A binder for the head decoration protein from Pseudomonadota faces a mixed chemical problem. The site studied here combines strands, loops and helical segments, and sets aromatic and aliphatic side chains beside positive charges and exposed backbone groups. Covering nonpolar surface is generally favorable, but a polar group that loses its water needs a new partner, and every side chain must fit the available space.

The target sequence is: MTVLTQPPGMGDVLKYELNPNFTRESVTLLAGAAYPVGAVLGRITASGKYKLATSGGTDGAQTAAAVLLYAVDATAADASALVVTRGPAIVSKAALVFDATVDDPAKTVTKHGQLTALGIIPRDTA

The starting binder is a nanobody of 122 residues: QVQLQESGGGLVQAGGSLRLSCAASGTSGRILVMGWYRQAPGKERELVASISDEGIANYADSVKGRFTISRDNAKNTVYLQMNSLKPEDTAVYYCAVDILYTDNYDNARHYWGQGTQVTVSS

Residues are numbered sequentially along each chain, without an antibody numbering scheme. All structures and effects on binding described here come from a computational model's assessment of the interface, and none is measured. Each candidate carries one mutation in the binder and is compared with the current lead, the best design up to that point.

## Candidate 1: Val33→Leu

Val33→Leu, in CDR1, is strongly disfavored by the calculation. Valine rests against the target's Tyr16 and Pro88, whereas the leucine variant cannot be placed reliably on the target. Both side chains are nonpolar, so shape is the likely problem: the longer leucine may not fit here.

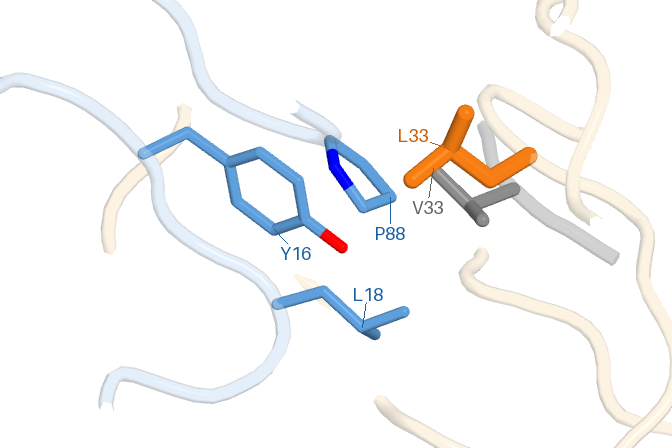
Val33→Leu near target Tyr16, Leu18 and Pro88, with the old side chain in gray, the new one in orange and target residues in blue. These views use one predicted model apiece and draw its polar contacts as dashes; the text goes by what most predictions agree on, which may be fewer bonds.

## Candidate 2: Tyr59→Ile

With Tyr59→Ile in CDR2, predicted affinity decreases sharply. Tyr59 uses its backbone to hydrogen-bond with target Arg86, and the variant has no dependable binding geometry. Isoleucine has the same backbone groups, so the contacts do not explain the loss. Its β-branched side chain may disturb the local conformation.

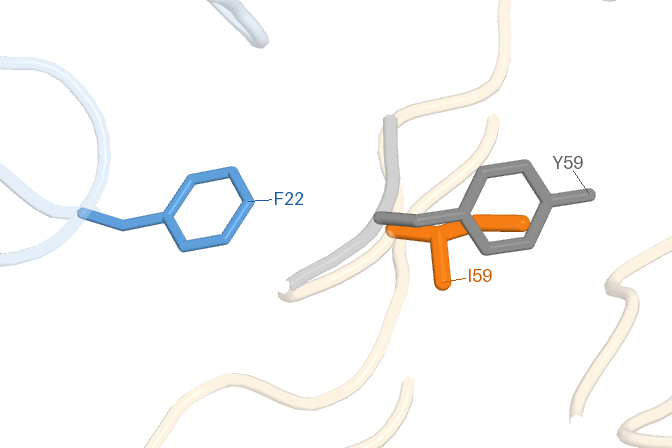
Tyr59→Ile, shown with target Phe22.

## Candidate 3: Tyr105→Arg

The calculation heavily disfavors Tyr105→Arg in CDR3. The tyrosine lies against target Lys15, Tyr16, Ile90 and Thr125 and hydrogen-bonds to Arg123. With arginine, the model settles on no convincing complex. Losing the ring probably costs that broad packing, and a positive charge is a poor match for the neighboring lysine and arginine.

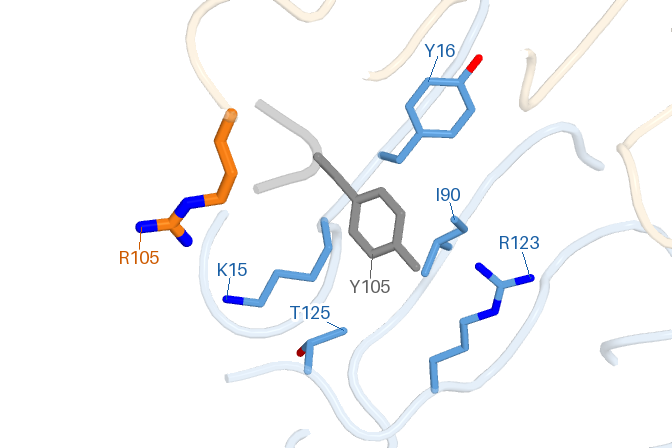
Tyr105→Arg laid onto the earlier design's pose, with target Lys15, Tyr16, Ile90, Arg123 and Thr125.

## Candidate 4: Arg30→Asp

Arg30→Asp, in CDR1, lowers predicted affinity. Arg30 sits close to the like charge of target Arg123, so reversing its charge looks attractive. Aspartate, however, finds no lasting partner on the target. Binder Ile56 gains a contact with target Gly119, but nothing in these changes accounts for the decrease.

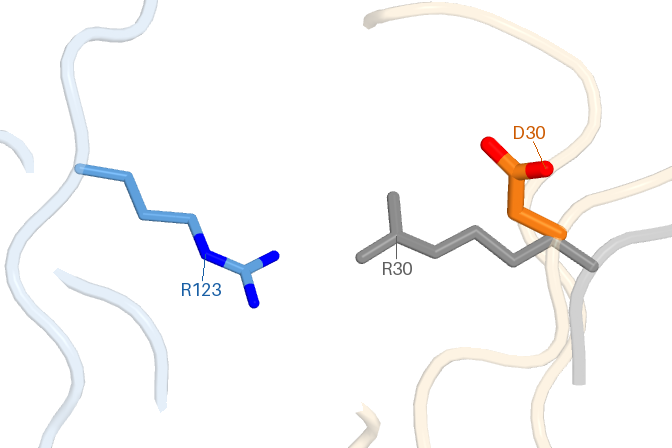
Arg30→Asp, shown with target Arg123.

## Candidate 5: Arg30→Phe

Arg30→Phe is favored by the calculation and becomes the current lead. Phenylalanine removes the positive charge near target Arg123 without forming a persistent contact of its own. Relief of repulsion cannot be the whole explanation, because aspartate also removes that charge and is disfavored. An indirect effect on the CDR1 loop is possible.

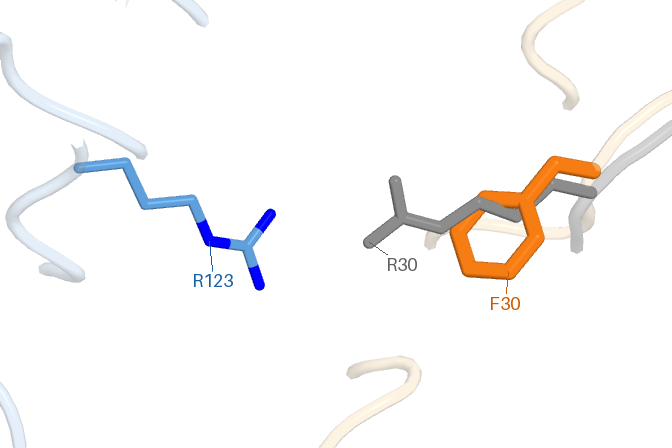
Arg30→Phe, shown with target Arg123.

## Candidate 6: Asp53→Tyr

Predicted affinity falls steeply with Asp53→Tyr in CDR2. In the current lead, Asp53 forms a salt bridge with target Arg123, while the variant's position on the target is uncertain. Tyrosine removes the negative charge and adds considerable bulk, and either change could be responsible.

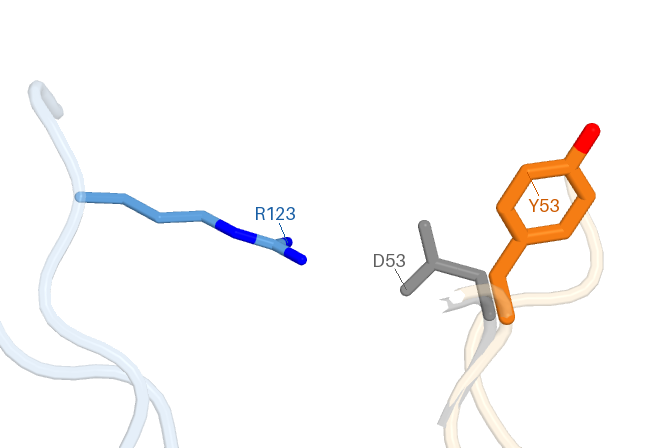
Asp53→Tyr laid onto the earlier design's pose, with target Arg123.

## Candidate 7: Ser52→Phe

Ser52→Phe, also in CDR2, increases predicted affinity and joins Phe30 in the current lead. Serine has no consistent contact with the target, but the phenyl ring reaches Tyr16, Pro88, Ala89, Ile90 and Ile121. It appears to fill unused space over a hydrophobic patch.

The neighbors adjust as well. Binder Val33 and Ser50 lose their contact with target Pro88, while binder Asn58 gains contact with that proline and a hydrogen bond to the backbone of target Gly87.

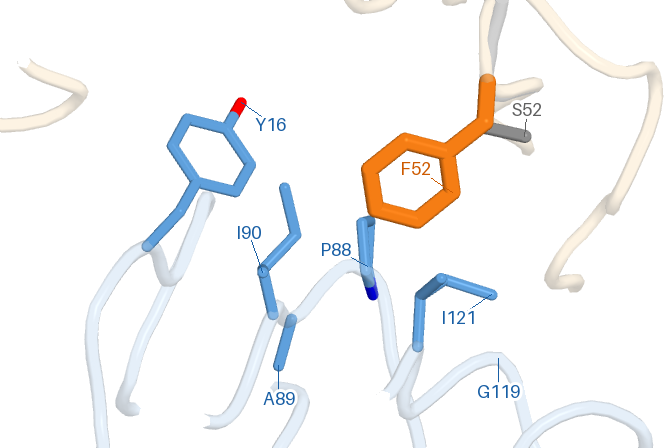
Ser52→Phe, shown with target Tyr16, Pro88, Ala89, Ile90, Gly119 and Ile121.

## Candidate 8: Asn58→His

Asn58→His, in CDR2, is strongly disfavored by the calculation. Asparagine fits against target Phe22, Gly87 and Pro88 and hydrogen-bonds to the backbones of Gly87 and Leu118. Histidine touches Gly87, Leu118 and Gly119 and bonds to the backbones of the latter two, giving up Phe22, Pro88 and the bond to Gly87.

The binder's framework also loses the salt bridge from Asp61 to target Arg86, and binder Lys64 is no longer near that arginine. The larger ring seems to displace this edge of the interface, at a cost its new hydrogen bonding does not repay.

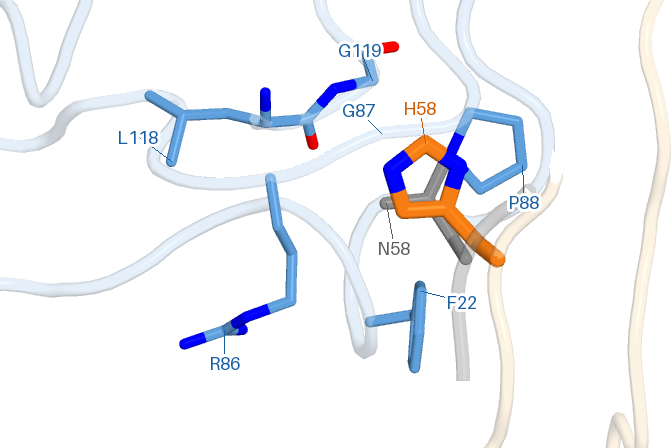
Asn58→His, shown with target Phe22, Arg86, Gly87, Pro88, Leu118 and Gly119.

## Candidate 9: Glu54→Val

The calculation favors Glu54→Val in CDR2, and the mutation is carried forward with Phe30 and Phe52. Glutamate forms a salt bridge with target Arg123, whereas valine only grazes Ile121 and Arg123. Because binder Asp53 also pairs with that arginine, a second carboxylate may add too little to offset its partial removal from water. This is an inference, as the contacts alone show no clear gain.

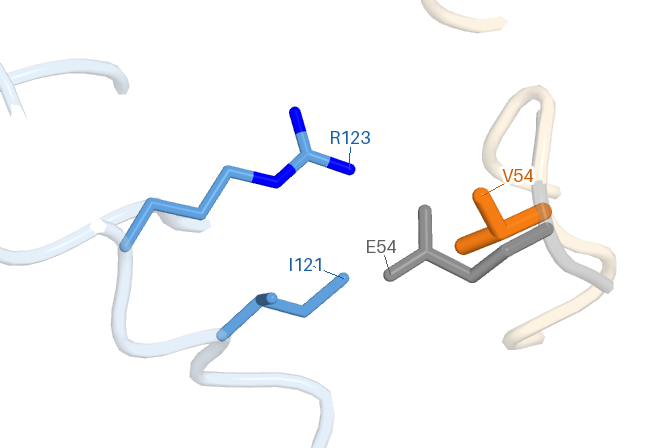
Glu54→Val, shown with target Ile121 and Arg123.

## Candidate 10: Asp106→Glu

Asp106→Glu, in CDR3, leaves predicted affinity essentially unchanged, so aspartate stays. Aspartate scarcely reaches target Lys15, but the longer glutamate lies against it and forms a salt bridge. Binder Tyr105 trades its packing on Lys15 for packing on Arg123, and binder Ala108 gains contact with target Tyr16. These exchanges may cancel, or an ion pair between flexible side chains may simply be worth little.

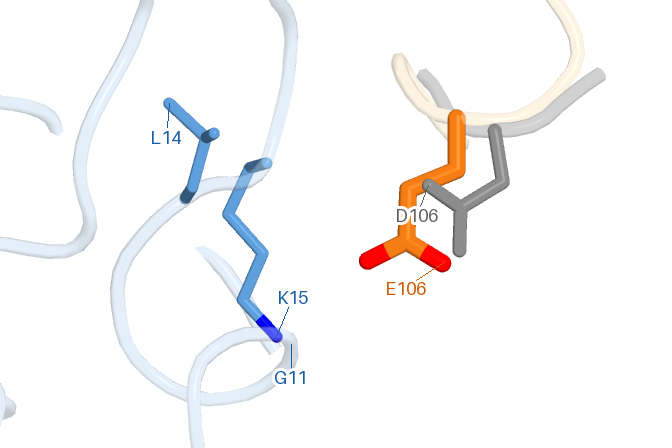
Asp106→Glu, shown with target Gly11, Leu14 and Lys15.

## Candidate 11: Val54→Pro

Predicted affinity decreases with Val54→Pro. Valine's light touch on target Ile121 and Arg123 disappears. Elsewhere, binder Val33 and Ser50 regain contact with target Pro88, and the backbone of binder Tyr59 recovers its hydrogen bond to target Arg86. These shifts suggest that proline, which restricts the backbone and lacks an amide hydrogen, alters how CDR2 sits.

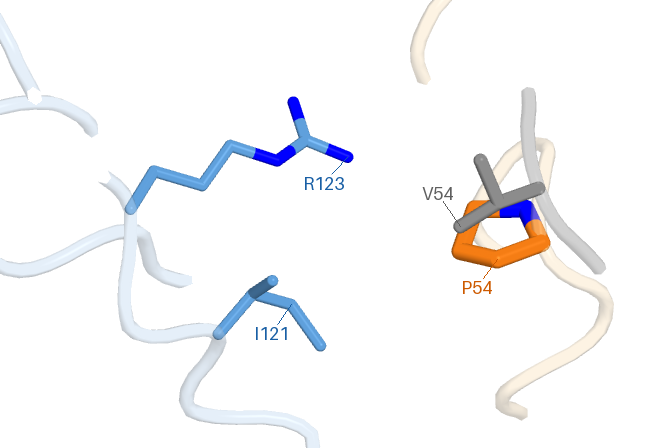
Val54→Pro, shown with target Ile121 and Arg123.

## Candidate 12: Asp98→Glu

The calculation is largely indifferent to Asp98→Glu in CDR3, and the current lead stands. Both carboxylates hydrogen-bond to target Tyr16, although glutamate rests against target Leu18 where aspartate rests against Tyr16 itself. Keeping the hydrogen bond probably explains why the extra methylene is tolerated.

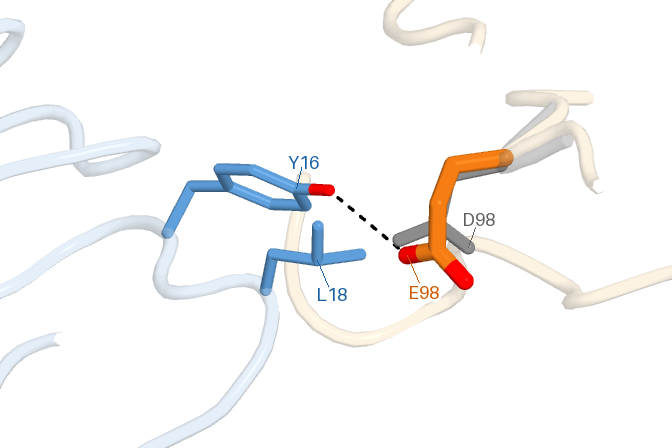
Asp98→Glu, shown with target Tyr16 and Leu18.

## Candidate 13: Asn58→Pro

Asn58→Pro brings a large decrease in predicted affinity. Proline keeps the contacts with target Gly87 and Pro88, but loses Phe22 and the hydrogen bonds to the backbones of Gly87 and Leu118. Together with the histidine result, this suggests that the position needs hydrogen bonding in the particular geometry that asparagine supplies.

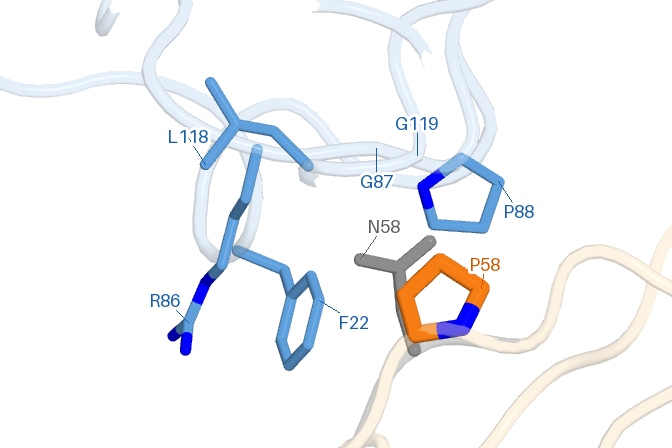
Asn58→Pro, shown with target Phe22, Arg86, Gly87, Pro88, Leu118 and Gly119.

## Candidate 14: Val54→Gln

Val54→Gln makes no appreciable difference to predicted affinity, and valine is retained. Glutamine, like valine, only brushes target Ile121 and Arg123. Since a polar amide serves about as well as a small hydrocarbon, the earlier gain more likely comes from removing glutamate's charge than from hydrophobic packing.

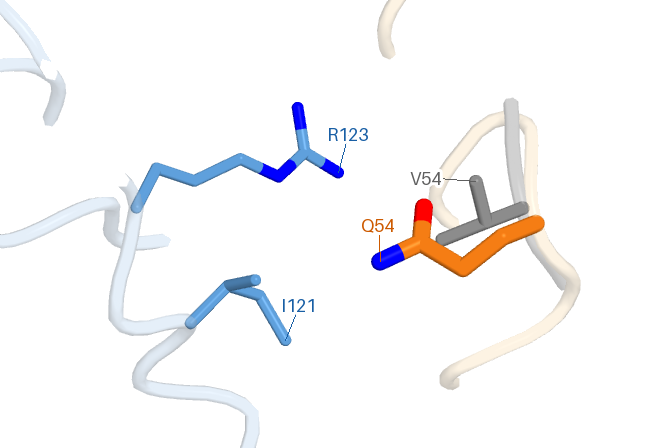
Val54→Gln, shown with target Ile121 and Arg123.

## Candidate 15: Tyr59→Asp

Tyr59→Asp is neither favored nor disfavored by the calculation and is not adopted. In the current lead, Tyr59 has only marginal contact with target Phe22 and Arg86, and the same is true of aspartate. The ring appears dispensable here, and the new negative charge forms no salt bridge with the arginine.

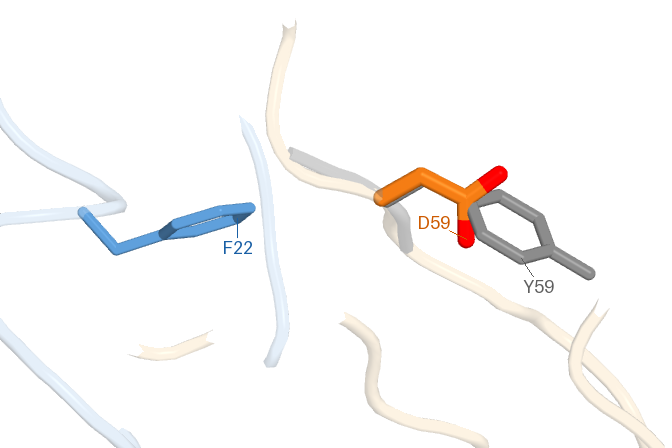
Tyr59→Asp, shown with target Phe22.

## Candidate 16: Tyr59→Asn

Predicted affinity stays about level with Tyr59→Asn, so tyrosine remains. Asparagine also just skims target Phe22 and Arg86, suggesting that charge matters little at this position. The poor result with isoleucine may reflect its β-branching, but it comes from the starting design, where this residue's backbone bonds to Arg86, so the comparison is imperfect.

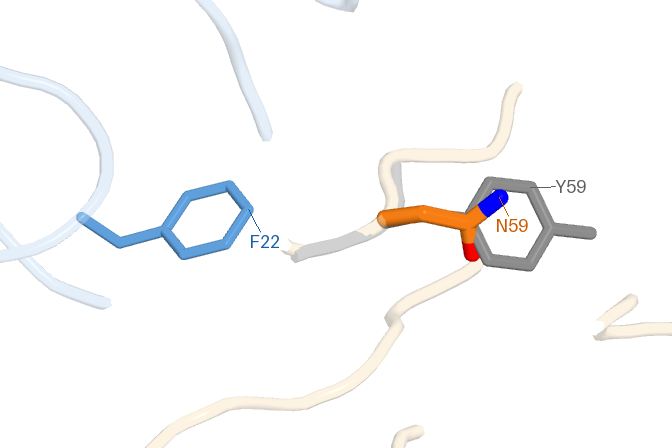
Tyr59→Asn, shown with target Phe22.

## Candidate 17: Tyr105→Gln

The calculation strongly disfavors Tyr105→Gln. In the current lead, tyrosine covers target Lys15, Tyr16 and Ile90 and hydrogen-bonds to Arg123. Glutamine makes only glancing contact with these residues and Thr125. Because a neutral replacement is penalized along with arginine, loss of the aromatic side chain is the likely common cause.

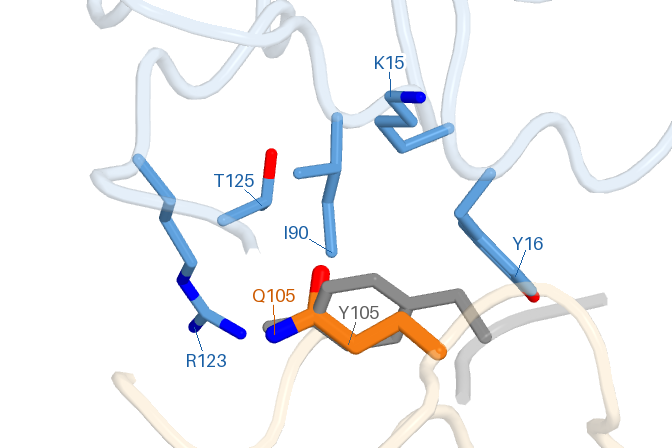
Tyr105→Gln, shown with target Lys15, Tyr16, Ile90, Arg123 and Thr125.

## The resulting design

The best design combines Arg30→Phe, Ser52→Phe and Glu54→Val. Its predicted affinity is far higher than that of the starting nanobody, and its interface is modelled with confidence.

Its sequence is: QVQLQESGGGLVQAGGSLRLSCAASGTSGFILVMGWYRQAPGKERELVASIFDVGIANYADSVKGRFTISRDNAKNTVYLQMNSLKPEDTAVYYCAVDILYTDNYDNARHYWGQGTQVTVSS

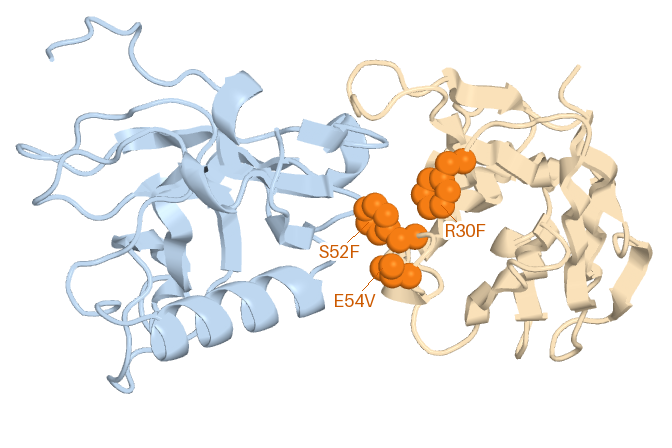
The final complex, with the target in pale blue, the binder in pale orange and the side chains that differ from the start as orange spheres.

## What this target asks of a binder

The predictions favor aromatic side chains over the target's hydrophobic patch. Binder Phe52 spans Tyr16, Pro88, Ala89, Ile90 and Ile121, while binder Tyr105 shares Tyr16 and Ile90 and hydrogen-bonds to Arg123. Around them, binder position 33 prefers valine to leucine. Binder Leu32, Leu47 and Ile56 supply further nonpolar contact, although they are not varied here.

The favored polar contacts are specific. Binder Asn58 meets the backbone of target Gly87 and Leu118, binder Asp53 pairs with target Arg123, and either aspartate or glutamate at binder position 98 bonds to target Tyr16. Binder Asp61, also untested, pairs with target Arg86. Other salt bridges offer no predicted advantage: one from position 106 is neutral, and position 54 does better with uncharged valine or glutamine. Position 30 favors phenylalanine over either charged residue tried, despite making no lasting contact.

The predictions argue against replacing the ring at binder position 105, exchanging Asn58 for histidine or proline, and putting tyrosine in place of Asp53. They also disfavor proline at position 54 and, at least in the starting design, isoleucine at position 59.